The target is a minor capsid protein from a bacteriophage associated with Oscillospiraceae, possibly just one domain of it. The binding site is a patch of helices and neighbouring loops, and the binder is a nanobody of 114 residues. All structures and binding effects described here are computed, and none has been measured.

The target sequence is: MELEIYGLLCEYLAGIFVPNAIHPIKTGDLSKPNLVYEYYDDSAGTVHTGMLTLKIISPSYDEAACLSAQVKDRLNTDVQDQSMLSGSYAVRCLLAGGGCLYNSDFGRYEYQQIYTIRYARR

The nanobody starts as: DVQLQESGGGLVQAGGSLRLSCAASGSVSSFSVMGWWRQAPGKEREFVARINSGGSTLLADSVKGRFTISIDSAENTLALQMNRLKPEDTAVYYCFAAGSKLYWGQGTQVTVSS

Co-folded model of the target and the binder:
Amino acid sequence: MELEIYGLLCEYLAGIFVPNAIHPIKTGDLSKPNLVYEYYDDSAGTVHTGMLTLKIISPSYDEAACLSAQVKDRLNTDVQDQSMLSGSYAVRCLLAGGGCLYNSDFGRYEYQQIYTIRYARR
Amino acid sequence: DVQLQESGGGLVQAGGSLRLSCAASGSVSSFSVMGWWRQAPGKEREFVARINSGGSTLLADSVKGRFTISIDSAENTLALQMNRLKPEDTAVYYCFAAGSKLYWGQGTQVTVSS
């Protein structure tokens, strides 16, 4: 059974993003703030790891930055030293990097966050 | 494809109670999270509450102490008990369920009169 990233994000980002605003890979609706994610699982044997990249997209830098801070507070488990739960997995989501850029093609700010994921069956 | 059907909405006076239910065509245990969002006229959808498959809940600050979210596995339903209702709780309430996909109900109207 795979780690279900979409459900995990809908659960843990409840109150920040409506589930419709959370998109895998890309979004077509830029009229309001969105979160786009990509997940790459690189598990080997019993070691369960991956990389989760988030982009918070907004026409406002201040809005993108505020939403980014809220997302970090919910997902960065090394601050809380507690695992998140996803189905039968305990998940640790560790902030590894990020930054903000302006995408001139779409007229939007993109606040990127990069997390190292470690997970194990409970 | 899962279908979600809300029920229990209606008109109630301030201070009153309502219980919303959301019936799922698939097993409620198959979703990682279920919950409720609401939308008042002219406003964006607002988070109300969610419950995960392990029974852990989160409620919006505006409804804490007044609303309770639960899953009834025997009835295969999600419920929202709403007590001490206020006029500002007036909205269309939408049930959602998510796992690998997202499903929404069609919504049920709750109107709280003063």

Numbering runs sequentially along each chain, without an antibody scheme. Each step mutates the parent sequence, meaning the best design so far.

In the first step, the binder's Asn52 (CDR2) hydrogen-bonds to the target's Glu11, and its Leu102 (CDR3) rests against the target's Tyr6, Pro19 and Asn20. Would Asn52→Val with Leu102→Tyr be worth keeping? No, predicted binding declines sharply, and the nanobody cannot be placed reliably. Valine cannot form the side-chain hydrogen bond and tyrosine needs more room, so either may be responsible.

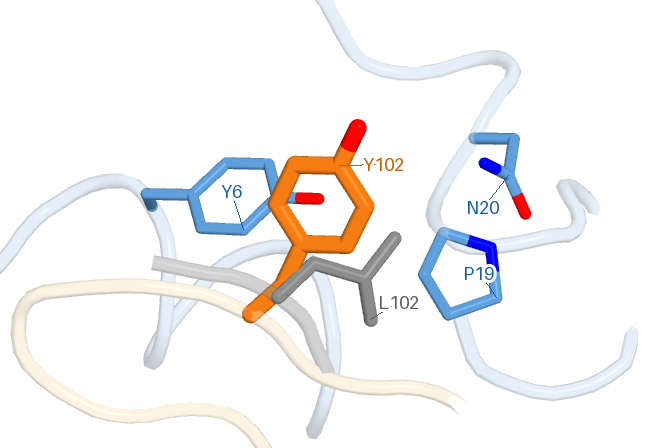
Leu102→Tyr overlaid on the parent's pose near target Tyr6, Pro19 and Asn20, with the old side chain gray, the new one orange and target residues blue. Here and below, any dashes link polar atoms that lie close in one sampled model; a bond that most other predictions lack is treated as absent in the text.

The binder's Val33 (CDR1) lies against the target's Glu11, the partner of Asn52. Do Val33→Pro and Asn52→Gln make the nanobody bind better? No, it is predicted to bind far worse, with no dependable pose. Glutamine keeps the amide but may overreach, while proline could distort CDR1.

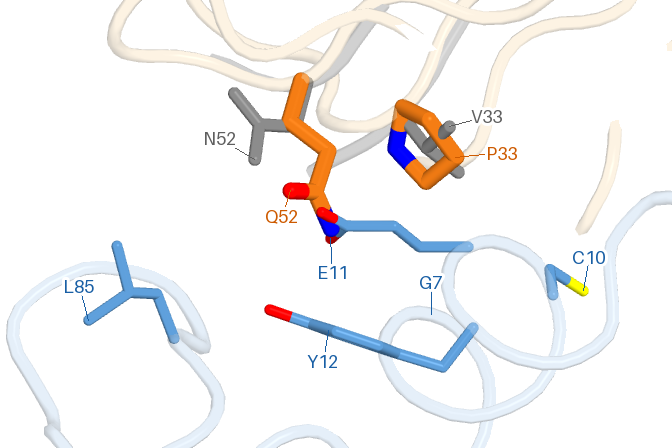
Val33→Pro and Asn52→Gln overlaid on the parent's pose near target Cys10, Glu11 and Tyr12.

In CDR3, Gly99 makes a backbone-to-backbone hydrogen bond with the target's Gly7, and Ser100 grazes the target's Glu4 and Tyr6. Would we regret ordering Gly99→Pro with Ser100→Ile? Probably, since modelled binding gets much worse and the pose becomes uncertain. Proline lacks a backbone NH and restricts the loop, which could disrupt the pairing with Gly7, though isoleucine may contribute.

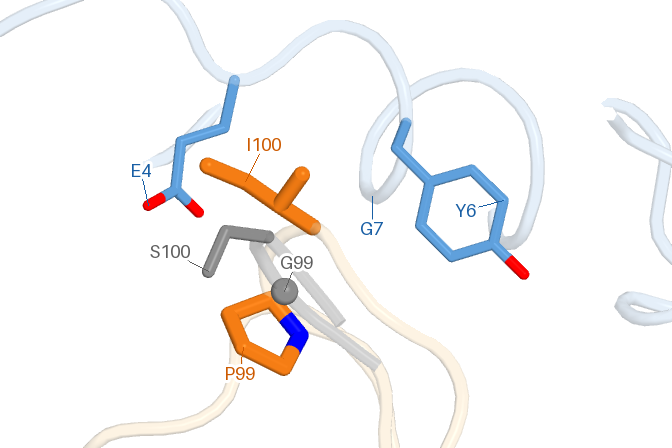
Gly99→Pro and Ser100→Ile overlaid on the parent's pose beside target Glu4, Tyr6 and Gly7.

The binder's Ser32 (CDR1) brushes the target's Gly7 and Glu11, and its Leu58 (CDR2) brushes Ala14 and Arg74. Gly99 pairs with target Gly7, and Leu102 meets Tyr6, Pro19 and Asn20. Do Ser32→Phe, Leu58→Val, Gly99→Gln and Leu102→Met undermine the parent sequence's binding? Yes, severely, according to the prediction. No trustworthy complex emerges. Added bulk near Gly7 is a possible cause, but the four effects cannot be separated.

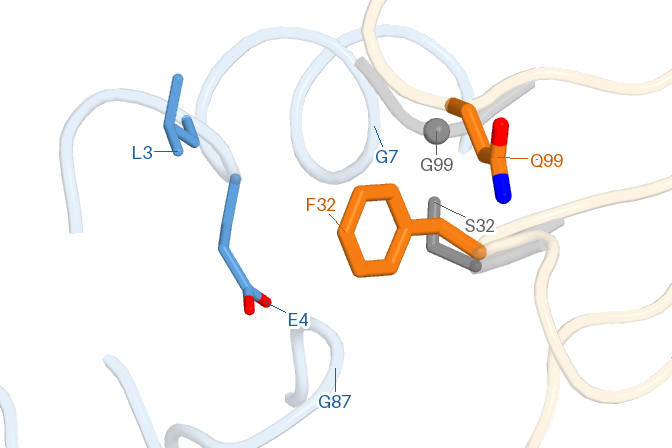
Ser32→Phe and Gly99→Gln near target Leu3, Glu4, Gly7 and Gly87.

The binder's Arg50 (CDR2) hydrogen-bonds to the backbone of the target's Glu11, which Asn52 also holds. In CDR3, Ala98 touches target Cys10, and Ser100 skims Glu4 and Tyr6. Are Arg50→Gly, Asn52→Lys, Ala98→Ser and Ser100→His together a gain, a loss or a wash? A large predicted loss, with the placement unresolved. Replacing both CDR2 partners of Glu11 is a plausible cause, even though lysine offers a complementary charge.

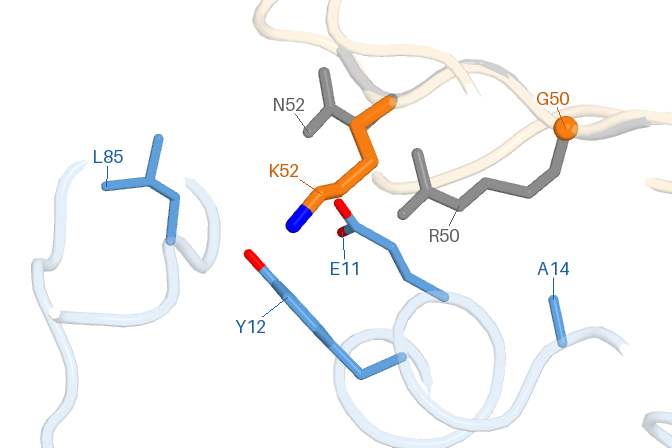
Arg50→Gly and Asn52→Lys overlaid on the parent's pose near target Glu11, Tyr12 and Ala14.

The binder's Ser100 has only glancing contact with the target's Glu4 and Tyr6. Could Ser100→Gly alone give a tighter hold? No, the computed hold is far looser, and no reliable pose is found. Such faint contacts do not explain this. Perhaps glycine makes CDR3 too flexible to keep its shape.

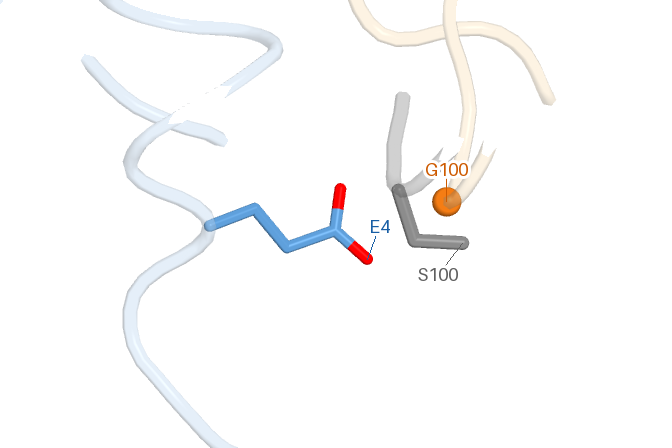
Ser100→Gly overlaid on the parent's pose beside target Glu4.

The binder's Val33 sits against target Glu11, and Leu102 covers target Tyr6, Pro19 and Asn20. Would Val33→Arg with Leu102→Gly be worth adopting? No, predicted binding falls steeply, leaving the pose in doubt. Arginine could in principle pair with glutamate but may not fit in valine's space, and glycine offers Tyr6 no side chain at all.

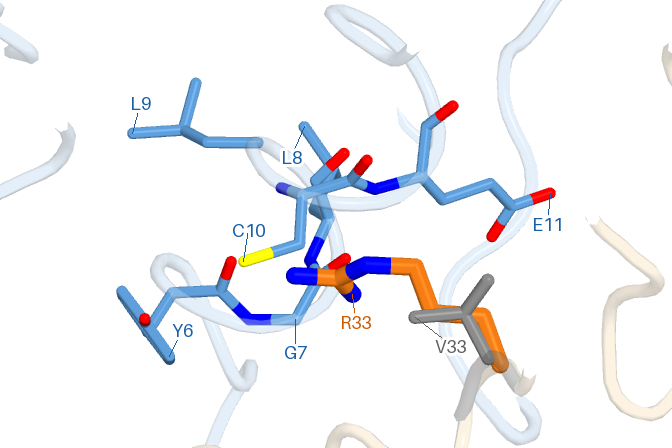
Val33→Arg overlaid on the parent's pose against target residues Tyr6 through Glu11.

Along CDR3, Ala98 meets target Cys10, Ser100 grazes Glu4 and Tyr6, Lys101 grazes Tyr6, and Leu102 lies on Tyr6, Pro19 and Asn20. Do Ala98→Asp, Ser100→Ala, Lys101→Ser and Leu102→Asn improve binding? No, the variant is expected to bind far worse and has no convincing placement. Burying aspartate's charge beside Cys10 could be costly, although it is only one suspect.

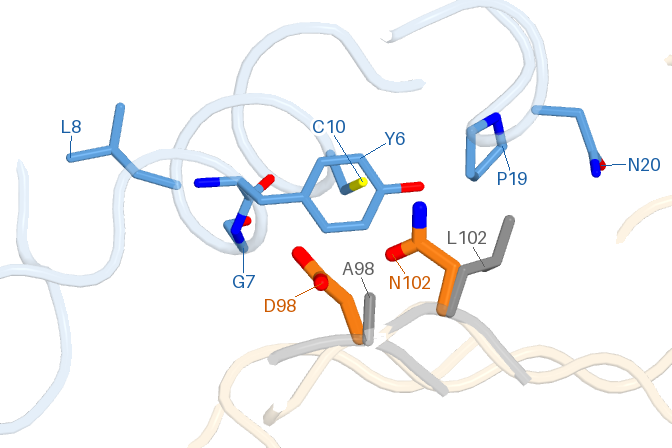
Ala98→Asp and Leu102→Asn overlaid on the parent's pose near target Tyr6, Cys10, Pro19 and Asn20.

The binder's Gly99 pairs with the backbone of target Gly7, and Leu102 contacts target Tyr6, Pro19 and Asn20. Would we regret ordering Gly99→Tyr with Leu102→Pro? No, predicted binding improves, and this becomes the parent sequence. Tyr99 keeps the backbone bond while leaning on and hydrogen-bonding to target Glu4, and Pro102 retains only Tyr6. The binder's Phe96 takes over the Cys10 contact from Ala98, which now meets Tyr6, and its Trp37 loses touch with target Phe17. The added reach to Glu4 or a reshaped loop could explain the gain.

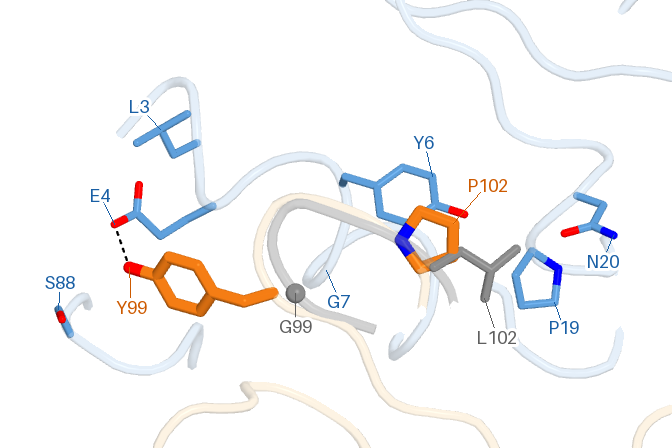
Gly99→Tyr and Leu102→Pro with target Glu4, Tyr6, Gly7, Pro19 and Asn20.

The binder's Ser32 now just reaches the target's Gly7, Leu8, Glu11 and Gly87. Does Ser32→Gln undermine what the parent sequence does well? No, it builds on it, improving predicted binding, and is carried forward. Gln32 nestles against target Gly7, Leu8 and Ser86 and hydrogen-bonds to Glu11, Ser86 and the backbone of Leu85. Its longer arm and amide tip appear to bridge the helix and the adjacent loop, which serine is too short to do.

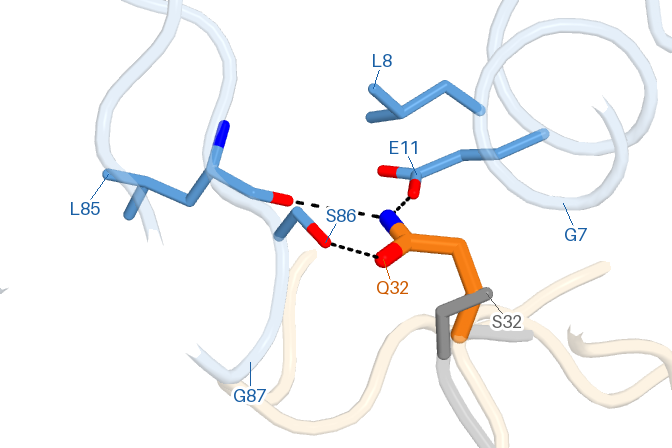
Ser32→Gln among target Gly7, Leu8, Glu11, Leu85, Ser86 and Gly87.

The binder's Arg50 lies along target Glu11 and hydrogen-bonds to its backbone. Is Arg50→Lys a gain, a loss or a wash? A predicted loss, so arginine stays. Lys50 still touches Glu11 and forms a salt bridge with it, but the backbone bond disappears. This suggests that arginine's reach and hydrogen-bond geometry matter beyond its positive charge.

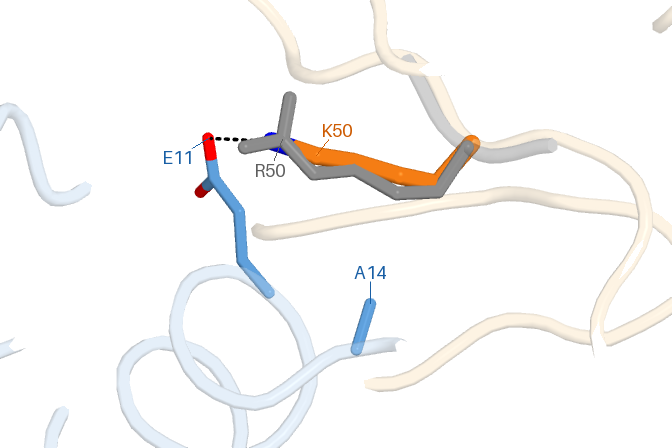
Arg50→Lys beside target Glu11 and Ala14.

With Arg50 holding the backbone of target Glu11 and the binder's Lys101 skimming target Tyr6, could Arg50→Glu and Lys101→His tighten the hold? No, the modelled hold is looser. Glu50 gives up the backbone bond and puts a negative charge near Glu11, so repulsion probably contributes. His101 stays at the margin of Tyr6, and the binder's Tyr99 loses its hydrogen bond to Glu4.

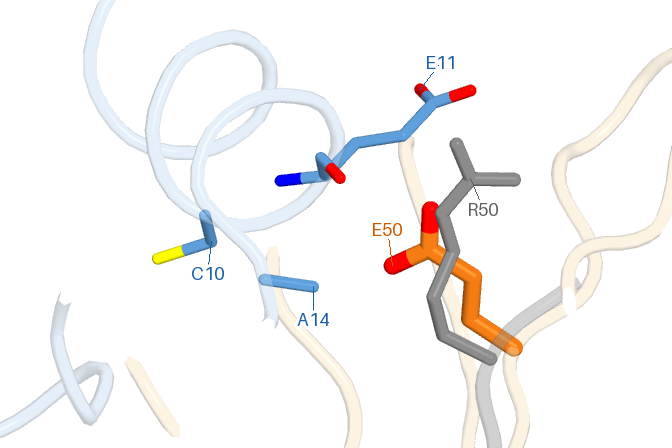
Arg50→Glu near target Cys10, Glu11 and Ala14.

The binder's Val28 (CDR1) has no stable target contact, while Gln32 links target Glu11 to Leu85 and Ser86. Tyr99 engages target Leu3, Glu4 and Gly7, and Pro102 touches Tyr6. Would Val28→Ile, Gln32→Tyr, Tyr99→Asp and Pro102→Ala be worth keeping? No, predicted binding declines. Tyr32 lies against target Glu4, Gly7, Ser86 and Gly87 and bonds to Glu4's backbone, but glutamine's hydrogen bonds are gone. Asp99 keeps only the Gly7 bond, Ala102 still meets Tyr6, and Ile28 makes no lasting contact. The lost glutamine network may be the cost, as may an acid placed near Glu4.

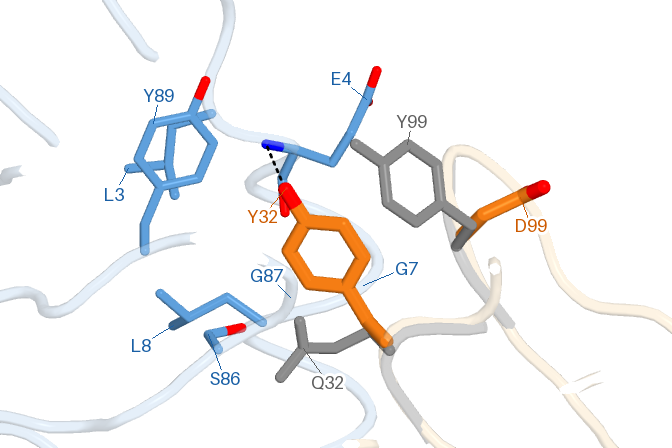
Gln32→Tyr and Tyr99→Asp near target Leu3, Glu4, Gly7, Ser86 and Gly87.

The binder's Arg50 and Asn52 hold target Glu11, its Phe96 (CDR3) contacts Cys10 and Pro19, and its Ser100 now rests on Leu3. Do Arg50→Glu, Asn52→Ser, Phe96→Trp and Ser100→Thr make it bind better? No, it is predicted to bind far worse, without a credible pose. Glu50 features in a milder loss two steps earlier, so the other mutations probably add damage, perhaps by weakening the grip on Glu11 or crowding Pro19.

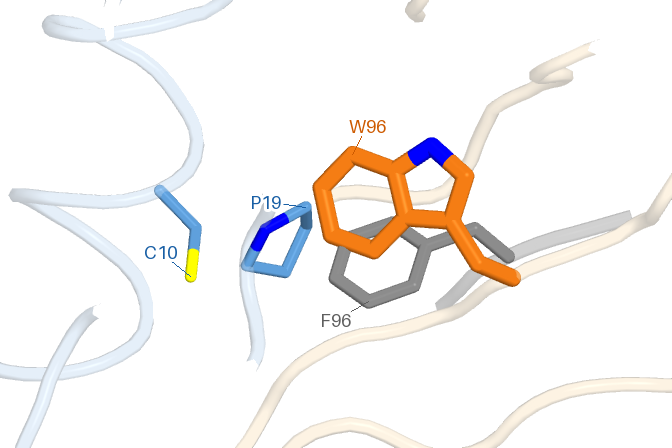
Phe96→Trp beside target Cys10 and Pro19.

The binder's Ser100 touches target Leu3, and Pro102 touches target Tyr6. Would we regret ordering Ser100→Val with Pro102→Trp? Probably, as computed binding gets much worse. Both new residues keep those partners, and only the contact between the binder's Ala98 and Tyr6 is lost. The contacts hardly account for so large a drop, though larger side chains might strain CDR3.

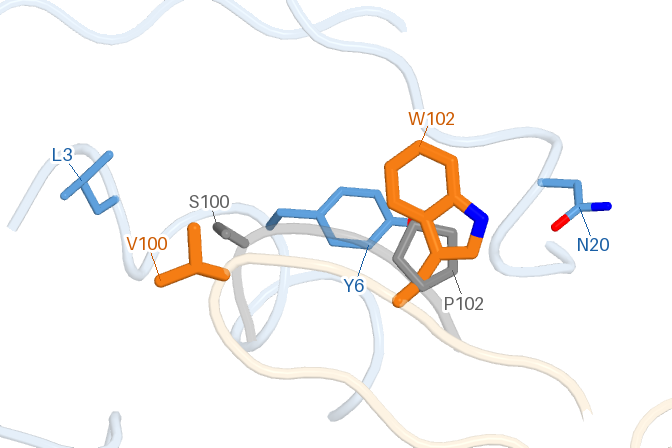
Ser100→Val and Pro102→Trp with target Leu3, Tyr6 and Asn20.

The binder's Asn52 hydrogen-bonds to target Glu11, while Tyr99 lies against Leu3 and bonds to Glu4 and Gly7. Do Asn52→Asp and Tyr99→Phe undermine the parent sequence's hold? Yes, heavily, in the prediction. The pose shifts and neither new residue keeps a stable contact. The binder's Gln32 also stops resting on Ser86, and Ala98 leaves Tyr6. Aspartate may repel Glu11, and phenylalanine lacks the hydroxyl to bond with Glu4, but their shares are unknown.

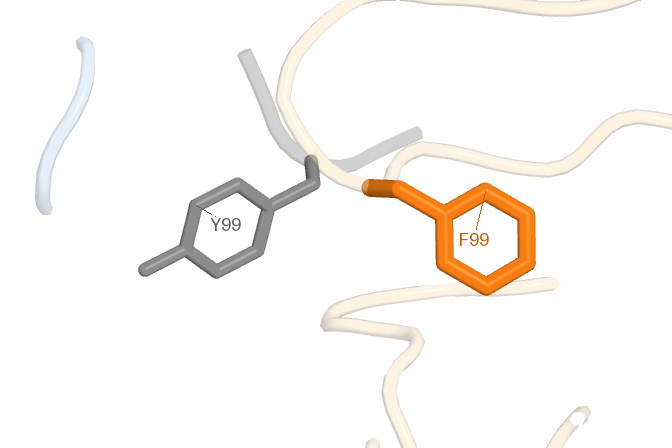
Tyr99→Phe with the parent overlaid on the variant's pose, where no target residue is near enough to draw.

The binder's Ser56 (CDR2) has no lasting target contact. Phe96 meets target Cys10 and Pro19, Tyr99 engages Leu3, Glu4 and Gly7, and Pro102 meets Tyr6. Are Ser56→Asn, Phe96→Leu, Tyr99→Asn and Pro102→Ser a gain, a loss or a wash? A predicted gain, and all four enter the parent sequence. Ser102 both touches and hydrogen-bonds to Tyr6. Leu96 keeps only Pro19, Asn99 keeps only the Gly7 backbone bond, and Asn56 adds no contact. Gln32 no longer rests on Ser86, nor Ala98 on Tyr6. The new bond to Tyr6 may help, though no mutation can be credited alone, and tyrosine at 99 is evidently dispensable in this combination.

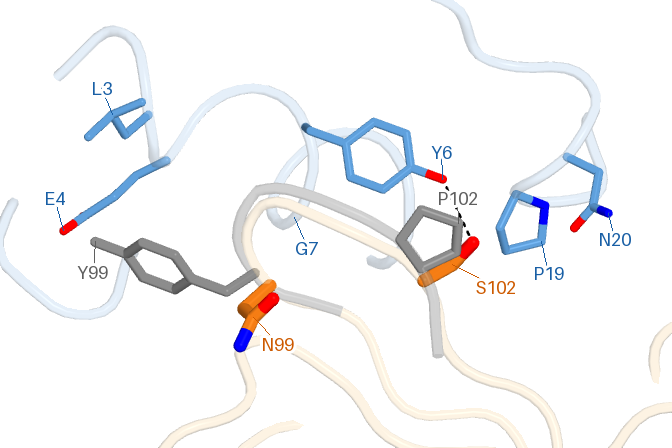
Tyr99→Asn and Pro102→Ser near target Leu3, Glu4, Tyr6 and Gly7.

The binder's Gln32 now lies against target Gly7 and Leu8, hydrogen-bonding to Glu11 and the backbones of Leu85 and Gly87. Could Gln32→Trp give a tighter hold? No, the predicted hold is far looser, and the pose is unreliable. A rigid indole probably cannot reproduce the amide's bonds between helix and loop, which fits the setbacks in variants carrying phenylalanine or tyrosine here.

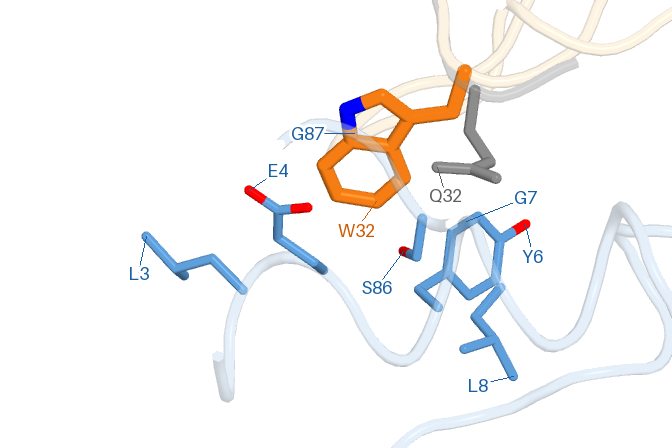
Gln32→Trp near target Gly7, Leu8, Ser86 and Gly87.

The binder's Ser102 touches and hydrogen-bonds to target Tyr6. Would Ser102→Leu, restoring the original residue, be worth adopting? No, predicted binding drops sharply, and no secure placement remains. Leucine cannot make that side-chain bond and may crowd the remodelled CDR3. Since the starting design accommodates leucine, the preference seems to depend on the surrounding residues.

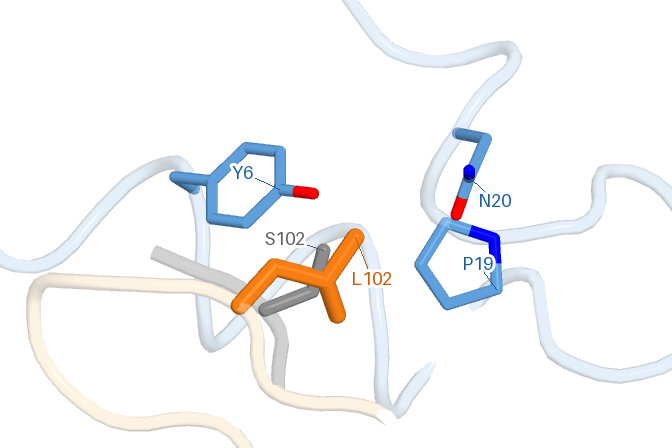
Ser102→Leu overlaid on the parent's pose near target Tyr6, Pro19 and Asn20.

The best design overall carries Ser32→Gln, Ser56→Asn, Phe96→Leu, Gly99→Asn and Leu102→Ser. It is predicted to bind far better than the start, and its interface is modelled with confidence.

Its sequence is: DVQLQESGGGLVQAGGSLRLSCAASGSVSSFQVMGWWRQAPGKEREFVARINSGGNTLLADSVKGRFTISIDSAENTLALQMNRLKPEDTAVYYCLAANSKSYWGQGTQVTVSS

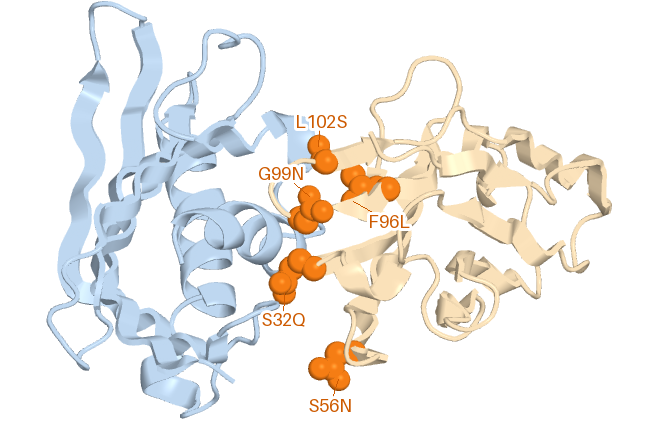
The whole final complex, with the target pale blue, the binder pale orange and side chains that differ from the start as orange spheres.

For this target, the predictions favor surrounding its Glu11 with hydrogen-bond donors from the binder: Arg50 to the backbone, Asn52 alongside, and Gln32, which also reaches the backbones of target Leu85 and Gly87. Single mutations support glutamine at 32 and arginine at 50, whereas Asn52 is only ever changed in company. In CDR3, they favor a residue at 99 that preserves the backbone bond to target Gly7, serine at 100, and a small side chain at 102, with serine able to bond to target Tyr6.

Nonpolar contacts complete the modelled interface. The binder's Val33 and Ala98 meet target Cys10, and Leu96 meets Pro19. From the framework, Trp37 touches target Pro19, Phe47 covers Ala14 and Gly15, and Trp104 lies against Val18 and bonds to Asn20, although these three positions are never varied.

The predictions argue against aromatic rings at binder position 32, lysine at 50, glycine at 100 and leucine at 102 in the final loop. On the weaker evidence of combined mutations, they also disfavor acids at 50 or 52, proline at 33 or 99, and bulky side chains at 100 or 102.